# Exploring a nanobody's interface with a DUF2969 protein

The target is a DUF2969 domain-containing protein from Enterococcaceae.

Target sequence: MKKNKPVEVEIKEVNGHDELLIGKKVIGKVAKTADEKFQVETTDGILGVFKSQDDAYEEVLKHWNLNN

Starting nanobody, numbered sequentially along the chain: QVQLQESGGGLVQAGGSLRLSCAASGRTVYFPAMGWFRQAPGKEREFVATIRRSGGSTYYTDSVKGRFTISRDNAKNTVYLQMNSLKPDDTAVYYCAADLDLDGDLISEEDADYWGQGTQVTVSS

The two are predicted to dock like this:
């Protein structure tokens, strides 16, 4: 059985958005919407809109874990 | 390159209050959980409190419930421990800890991926 090892995920602010990275690879983006929510985007497209920034970050991480 | 740094420790009379802070410096790394452990003289390091980043769930060891409050400022990557109604038995070195595991709650020492250097809290009679 493959175990998930903890990896550092870095958050960088770029032009008013947040990019989440593992190393040099951007694994997702979190952007604030006009109604003060947080849109999550990955290479699979827009995954959803969340009320909390931290929930948006976690959705990027959950998506990465399921696909890697 | 990420370092955890505690502050706010000191000497206080029983019944008093202290507020500990712990800032993660360096690159802005996502920590699913941050928390506090403590080690009294001659004892093993023990869990005190933990807080998750997403949802904000908290857990406390029984001996501090109702007296200690953990909180975090995610924009500053900082965790706090408000300690009220301090007792001599609370005397210890308090350590900040952080966990990279998305599913972890940071309740045991083996869950921690990063440790601070510790800050002394001494509660006198």
């Amino acid at each position: 059985m493959k175990k998930n090892k903890p990896v550092e995920v870095e958050i960088k602010e770029v032009n008013g958005h947040d990019e989440l990275l593992i190393g040099k690879k951007v694994i997702g983006k979190v952007a604030k919407t006009a109604d003060e929510k947080f849109q999550v985007e990955t290479t699979d497209g827009i995954l959803g809109v969340f009320k909390s920034q931290d929930d948006a970050y976690e959705e990027v991480l959950k998506h990465w874990n399921l696909n890697n | 390159q990420v370092q955890l740094q505690e502050s706010g420790g000191g000497l206080v009379q029983a019944g008093g209050s202290l507020r500990l802070s712990c800032a993660a410096s360096g690159r802005t790394v996502y920590f699913p959980a941050m928390g506090w452990f403590r080690q009294a003289p001659g004892k093993e390091r023990e869990f005190v409190a933990t807080i998750r980043r997403s949802g904000g769930s908290t857990y406390y060891t029984d001996s501090v419930k109702g007296r200690f409050t953990i909180s975090r400022d995610n924009a500053k990557n900082t965790v706090y421990l408000q300690m009220n109604s301090l007792k001599p038995d609370d005397t210890a070195v308090y350590y900040c800890a952080a966990d990279l595991d998305l599913d972890g709650d940071l309740i045991s020492e083996e869950d921690a991926d990063y440790w601070g250097q510790g800050t002394q809290v001494t509660v006198s009679s």

Every structure here, and every gain or loss in binding, is a computed estimate rather than a measurement.

## 1. V29T/D113E

True or false: V29T/D113E favors binding relative to the starting design, our first parent. False; predicted binding is far worse. In the parent, binder Val29 in CDR1 rests against target Glu8, and binder Asp113 in CDR3 against target Pro6. With the first made more polar and the second longer, the variant has no reliable placement on the target. Either edit could be responsible.

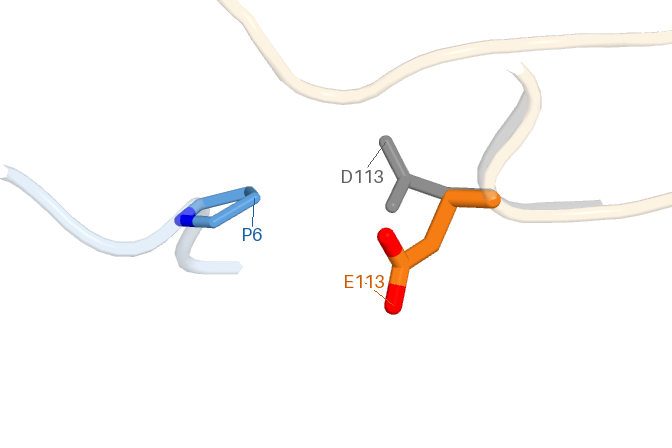
D113E near target Pro6, overlaid on the parent's pose, with the old side chain gray, the new one orange and target residues blue. Each close-up shows one of several predicted models, with close polar atoms joined by dashes; only those that persist from model to model count as bonds in the text.

## 2. E109P

Could E109P boost affinity for the target? Yes, predicted binding improves, and this variant becomes the parent. Neither glutamate nor proline at this CDR3 position keeps a lasting contact with the target, so direct contacts do not explain the gain. Proline restricts the backbone and may steady a useful loop shape.

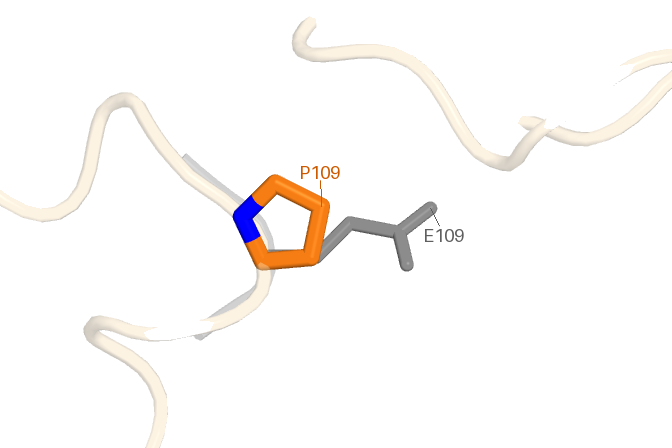
E109P, with no target residue close enough to be drawn.

## 3. R52G

R52G: keep or toss? Toss; predicted binding falls sharply. Binder Arg52 in CDR2 forms a salt bridge with Glu58 on a target helix, and the glycine variant cannot be docked convincingly. Losing the charge pair is a likely cause, though glycine may also loosen the loop.

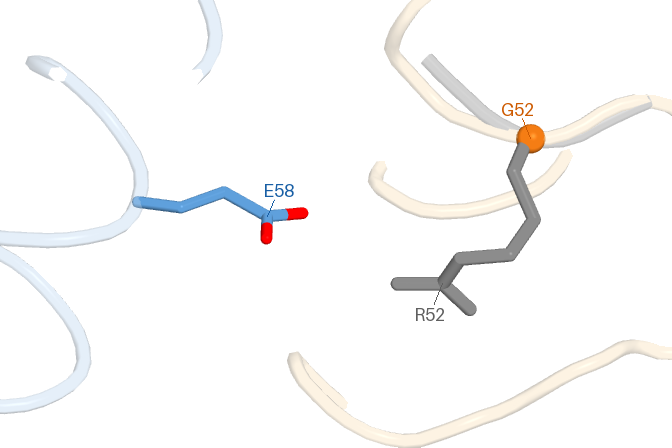
R52G overlaid on the parent's pose, beside target Glu58.

## 4. S54Y/D113L

True or false: S54Y/D113L binds less tightly than the parent. True, by a wide predicted margin. Binder Ser54 in CDR2 sits against target Asp54 and Glu58 and hydrogen-bonds to Asp55, while binder Asp113 only grazes target Lys3 and Pro6. The variant has no dependable pose. Tyrosine may be too bulky for serine's acidic niche, but D113L could also contribute.

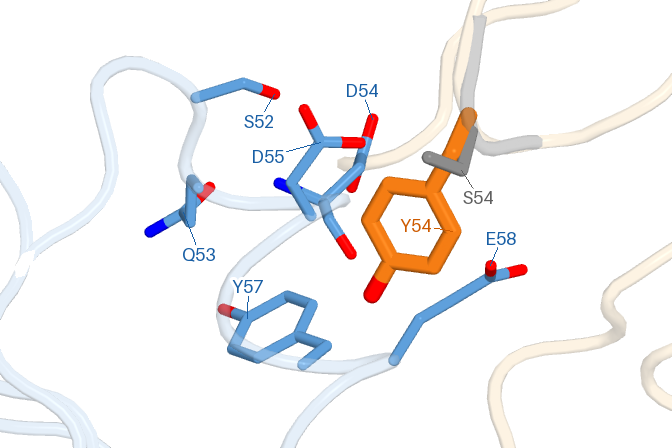
S54Y overlaid on the parent's pose, near target Asp54, Asp55, Tyr57 and Glu58.

## 5. T28S

Would T28S favor binding relative to the parent? No, it is predicted to weaken it. Binder residue 28 in CDR1 makes a backbone-to-backbone hydrogen bond with target Ile11 as either threonine or serine. The edit removes only a methyl group, and the unchanged contact leaves the loss unexplained.

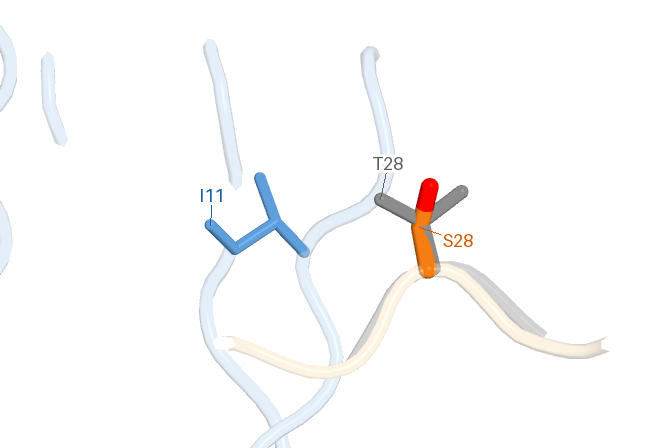
T28S beside target Ile11.

## 6. Y30M/Y114P

Could Y30M/Y114P strengthen binding? No, computed binding is much weaker. Binder Tyr30 in CDR1 pairs its backbone with target Val9 and lies against Ile11, Tyr57, Glu58 and Leu61. Binder Tyr114 in CDR3 hydrogen-bonds to target Glu8. With both rings gone, no trustworthy complex emerges, and the cost cannot be divided between the edits.

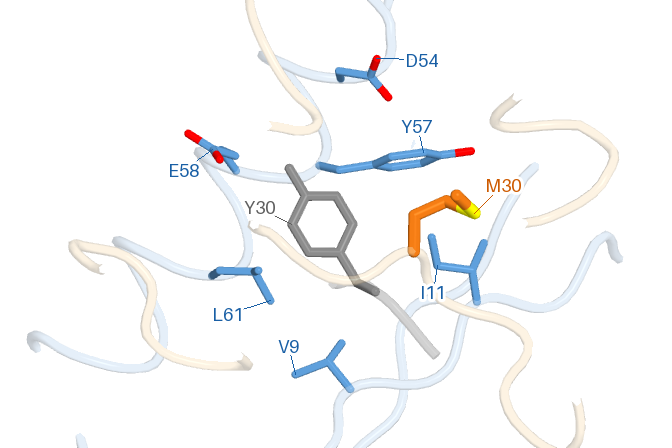
Y30M overlaid on the parent's pose, near target Val9, Ile11, Tyr57 and Leu61.

## 7. V29S/D111G

Is V29S/D111G one to keep or toss? Toss; modelled binding drops steeply. In the parent, binder Val29 touches target Glu8, and binder Asp111 in CDR3 makes a backbone hydrogen bond to target Lys3. The variant's placement is uncertain. Poorer packing from serine, extra flexibility from glycine, or both could be the cause.

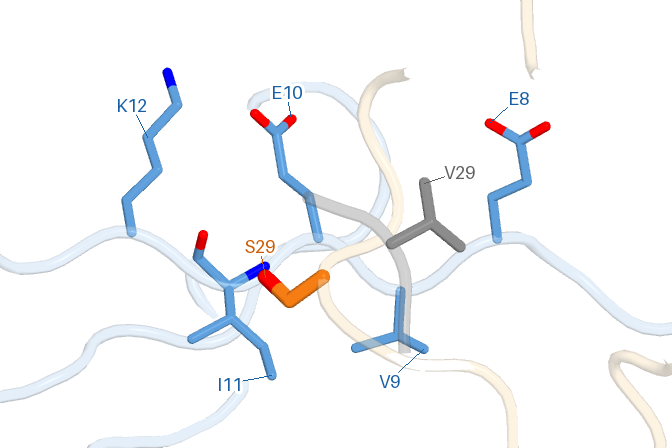
V29S overlaid on the parent's pose, alongside target Glu8 through Lys12.

## 8. S108Y

True or false: S108Y holds the target less tightly than the parent does. True, according to the prediction. Binder residue 108 in CDR3 has no persistent target contact before or after, so direct contacts offer no explanation. The large ring may disturb the loop's shape.

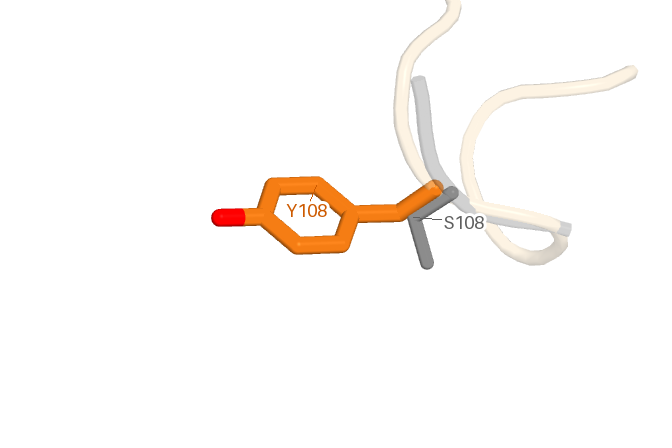
S108Y, with no target residue near enough to show.

## 9. Y30Q

True or false: Y30Q favors binding. False; predicted binding is far poorer. This edit isolates binder Tyr30, and with glutamine there the nanobody finds no convincing pose. A flexible, polar amide probably cannot replace a broad ring against the largely hydrophobic patch of target Ile11, Tyr57 and Leu61.

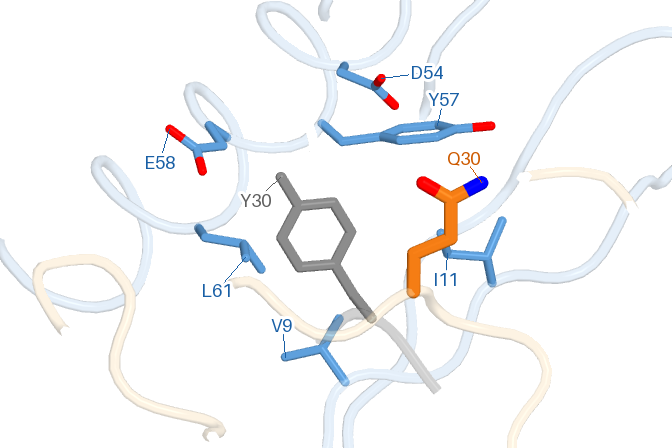
Y30Q overlaid on the parent's pose, near target Val9, Ile11, Tyr57 and Leu61.

## 10. V29P/L102R

Might V29P/L102R raise affinity? No, expected affinity falls a long way. Binder Val29 meets target Glu8, while binder Leu102 in CDR3 leans on target Glu58, Leu61 and Lys62. The variant cannot be placed reliably. Proline may distort CDR1 between its backbone bonds to the target, and arginine may fit poorly beside target Leu61 and the positive Lys62.

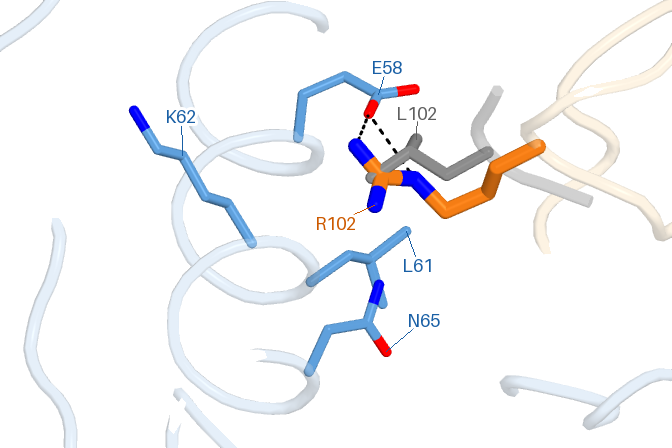
L102R with target Glu58, Leu61, Lys62 and Asn65.

## 11. T28E/D99G

T28E/D99G: keep or toss? Toss; computed binding is far worse. In the parent, binder Thr28 bonds to the backbone of target Ile11, and binder Asp99 in CDR3 forms a salt bridge with target Lys3. The variant has no clear binding mode. Glycine cannot make that bridge, and the new glutamate may be repelled by nearby target Glu10 and Glu13.

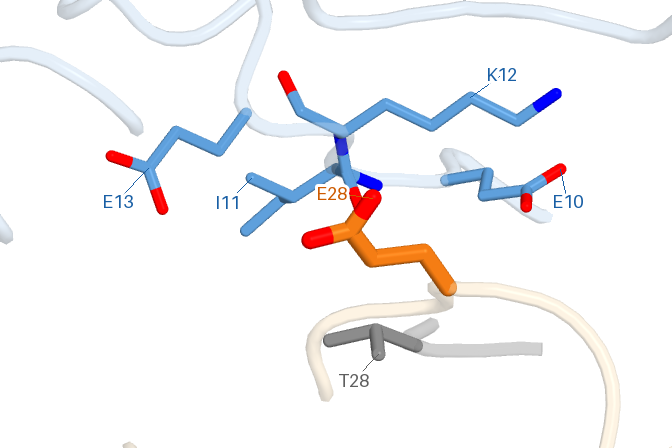
T28E overlaid on the parent's pose, alongside target Glu10 through Glu13.

## 12. R27K/D101S

True or false: R27K/D101S binds less tightly than the parent. False; it is predicted to bind more tightly, and both edits join E109P in the parent. In CDR1, binder Lys27 keeps arginine's salt bridge to target Glu8 and still touches Glu10, though without a salt bridge there. In CDR3, binder residue 101 trades contact with target Lys3 for a hydrogen bond to the backbone of Asn4.

Nearby, binder Asp103 gains contact with target Lys3 and a bond to the Asn4 backbone, while binder Leu102 exchanges target Glu58 and Lys62 for Asn65. The new hydrogen bonds may explain the gain, but neither edit is tested alone.

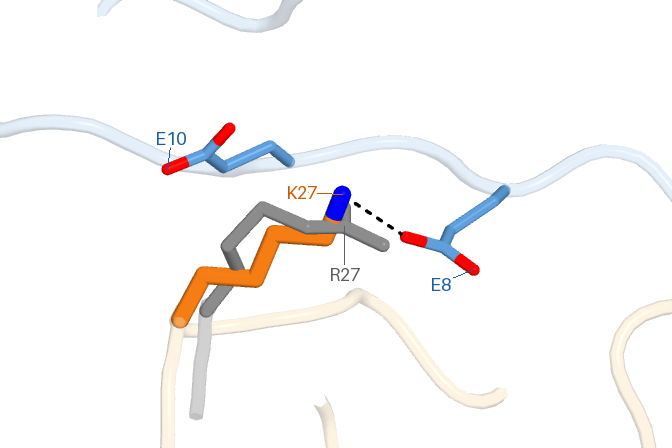
R27K with target Glu8 and Glu10.

## 13. R53F/S108R

Would R53F/S108R favor binding? No, it is predicted to disfavor it strongly. Binder Arg53 in CDR2 forms a salt bridge with target Asp54 and lies against Tyr57, whereas phenylalanine merely touches that aspartate. Binder residue 108 still has no stable target contact. The lost charge pair is the more visible suspect, although S108Y shows that an edit at 108 can hurt by itself.

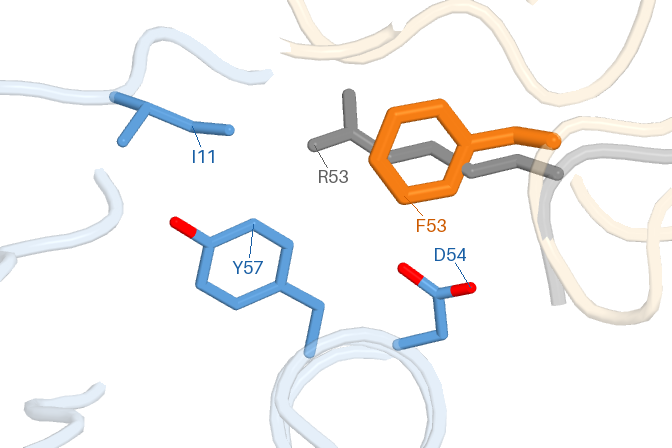
R53F with target Ile11, Asp54 and Tyr57.

## 14. T28N/D103N

Could T28N/D103N boost affinity? Yes, modelled binding improves, and both edits pass into the parent. Binder Asn28 retains the backbone bond to target Ile11. Binder Asn103 keeps aspartate's contacts with target Lys3 and Asn4 and adds a hydrogen bond to the backbone of Lys2. Binder Leu102 also regains target Glu58 and Lys62, and binder Asp111 settles against target Lys3.

Unlike aspartate, asparagine has a side chain that can donate hydrogen bonds, which may suit exposed target backbone. Still, the credit belongs to the pair.

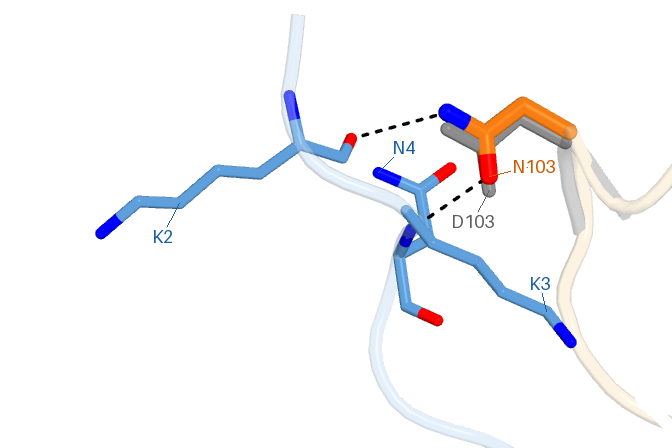
D103N with target Lys2, Lys3 and Asn4.

## 15. R53I/S54N

Should we keep R53I/S54N or toss it? Toss it; predicted binding worsens greatly. Binder Ile53 only brushes target Asp54, losing arginine's salt bridge and its contact with target Tyr57. Binder Asn54 preserves serine's hydrogen bonds to target Asp55 and Glu58.

Elsewhere, the binder's framework Asn74 lets go of target Asp54, and binder Leu100 loses its backbone bond to target Val7. A new bond from binder Tyr30 to target Glu58 does not compensate. Suspicion again falls on removing Arg53, though that change is not isolated.

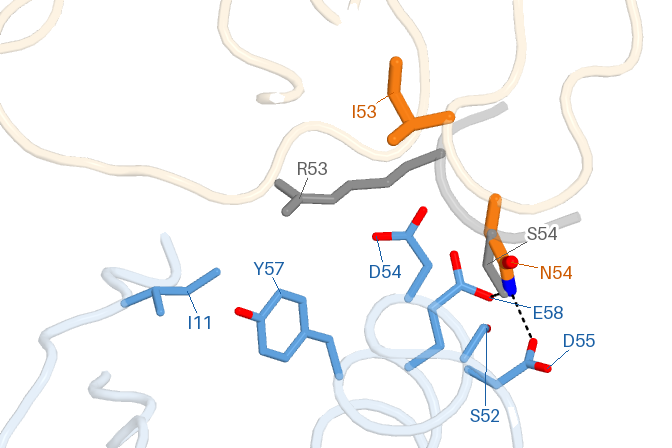
R53I/S54N near target Asp54, Asp55, Tyr57 and Glu58.

## 16. D111P

True or false: D111P binds less tightly than the parent. True; computed binding is weaker. Binder Asp111 holds target Lys3 through a salt bridge, a backbone hydrogen bond and close packing, and proline maintains none of these. The backbone bond from binder Leu100 to target Val7 also goes. Proline lacks both a charge and a backbone NH, which may explain why it suits this position less than it does 109.

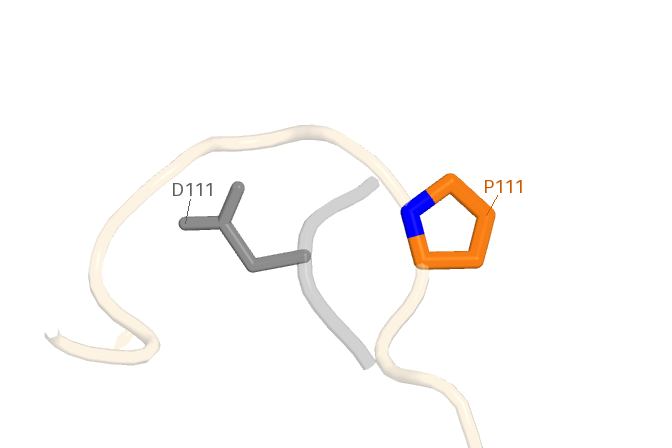
D111P, with the parent overlaid on the variant's pose and no target residue close enough to draw.

## 17. V29S/Y30S

True or false: V29S/Y30S favors binding over the parent. False; the predicted loss is large. Binder Val29 normally covers target Glu8, and binder Tyr30 covers target Ile11, Tyr57 and Leu61. With two serines, no reliable pose is found. These small, polar side chains probably leave too much surface unfilled, and Y30Q suggests that losing the ring could be enough.

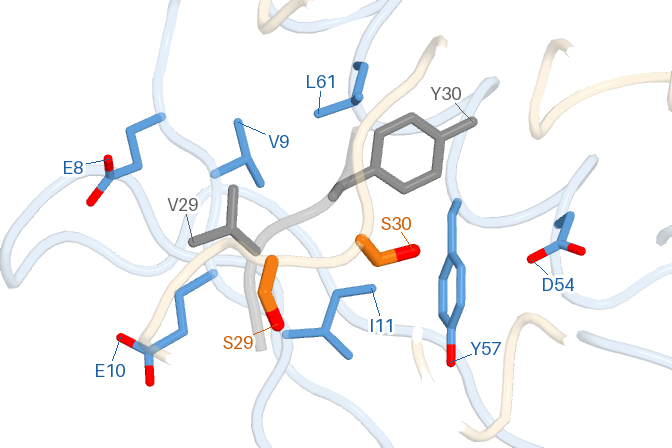
V29S/Y30S overlaid on the parent's pose, near target Glu8, Ile11, Tyr57 and Leu61.

## 18. L100Y

Could L100Y tighten binding? No, binding is expected to be much weaker. Like leucine, binder Tyr100 in CDR3 lies along target Pro6, Val7 and Glu8, but the backbone bond to Val7 disappears. Target Glu58 also loses its salt bridge with binder Arg52 and its hydrogen bond with binder Ser54, while gaining contact with binder Tyr30. The larger ring may shift the nanobody enough to disturb CDR2.

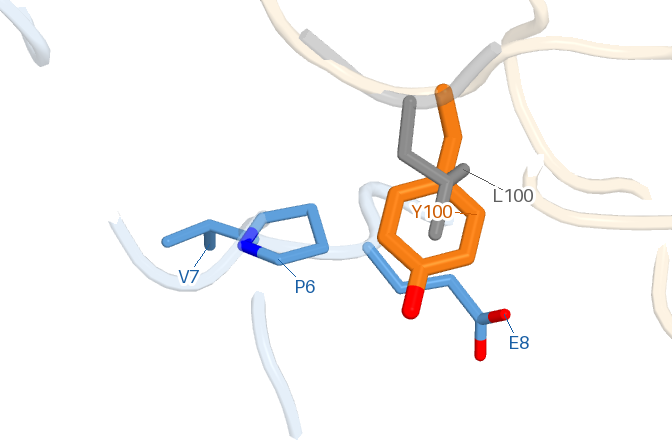
L100Y with target Pro6, Val7 and Glu8.

## 19. L100N/L102Q

L100N/L102Q: keep or toss? Toss; predicted binding declines sharply. Binder Asn100 only skims target Pro6, Val7 and Glu8 and lacks the backbone bond. Binder Gln102 keeps target Leu61 and reaches Asn65, but leaves Glu58 and Lys62. A new salt bridge from binder Asp113 to target Lys3 does not rescue the variant. The amides probably pack less well than the leucines, though their separate costs are unknown.

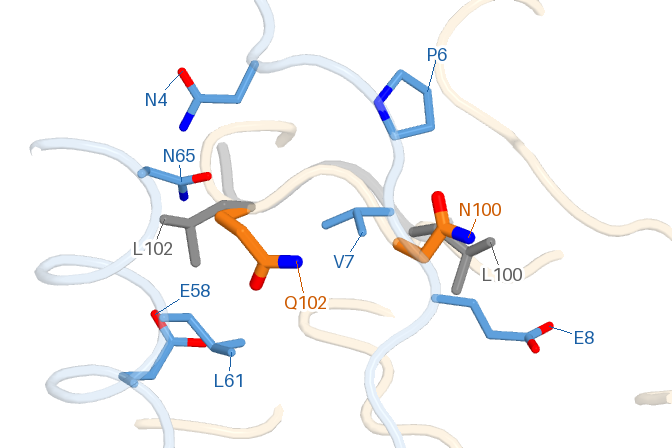
L100N/L102Q near target Pro6, Val7, Glu8, Leu61 and Asn65.

## What this target wants

The best design carries R27K/T28N/D101S/D103N/E109P and is predicted to bind far better than the start, with a confidently modelled interface.

Final sequence: QVQLQESGGGLVQAGGSLRLSCAASGKNVYFPAMGWFRQAPGKEREFVATIRRSGGSTYYTDSVKGRFTISRDNAKNTVYLQMNSLKPDDTAVYYCAADLSLNGDLISPEDADYWGQGTQVTVSS

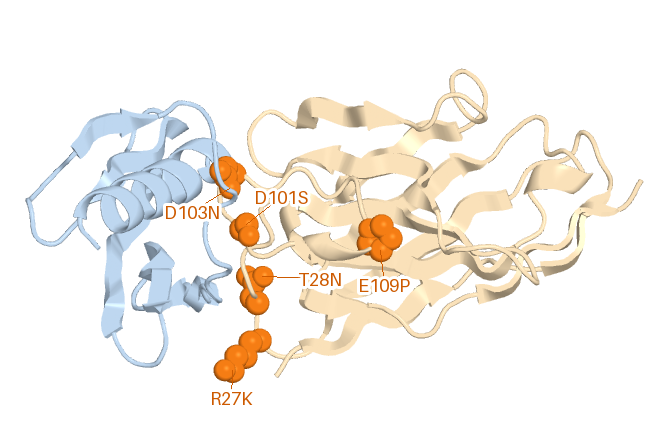
The final complex, with the target pale blue, the binder pale orange and side chains that differ from the start as orange spheres.

In CDR1, the predictions favor backbone bonds from binder residues 28 and 30 to target Ile11 and Val9, with Tyr30's ring against target Ile11, Tyr57 and Leu61. A positive side chain at binder position 27 pairs with target Glu8. Binder Val29 also seems worth keeping, though it is only ever changed alongside another residue.

Against the target's acidic helix face of Asp54, Asp55 and Glu58, they favor positive charges and small hydrogen-bonding groups: binder Arg52, Arg53, Ser54 and Asn74. The evidence is most direct for Arg52.

In CDR3, they favor leucines at 100 and 102 for packing, neutral polar residues at 101 and 103 to meet the target's N-terminal backbone, and aspartates at 99 and 111 around target Lys3.

The predictions argue against removing the Tyr30 ring, breaking the salt bridges to target Glu58, Asp54 or Lys3, putting a bulky ring at binder position 100, or making both leucines polar. Positions without lasting target contacts deserve care too, since modelled binding improves with proline at binder position 109 and suffers with tyrosine at 108.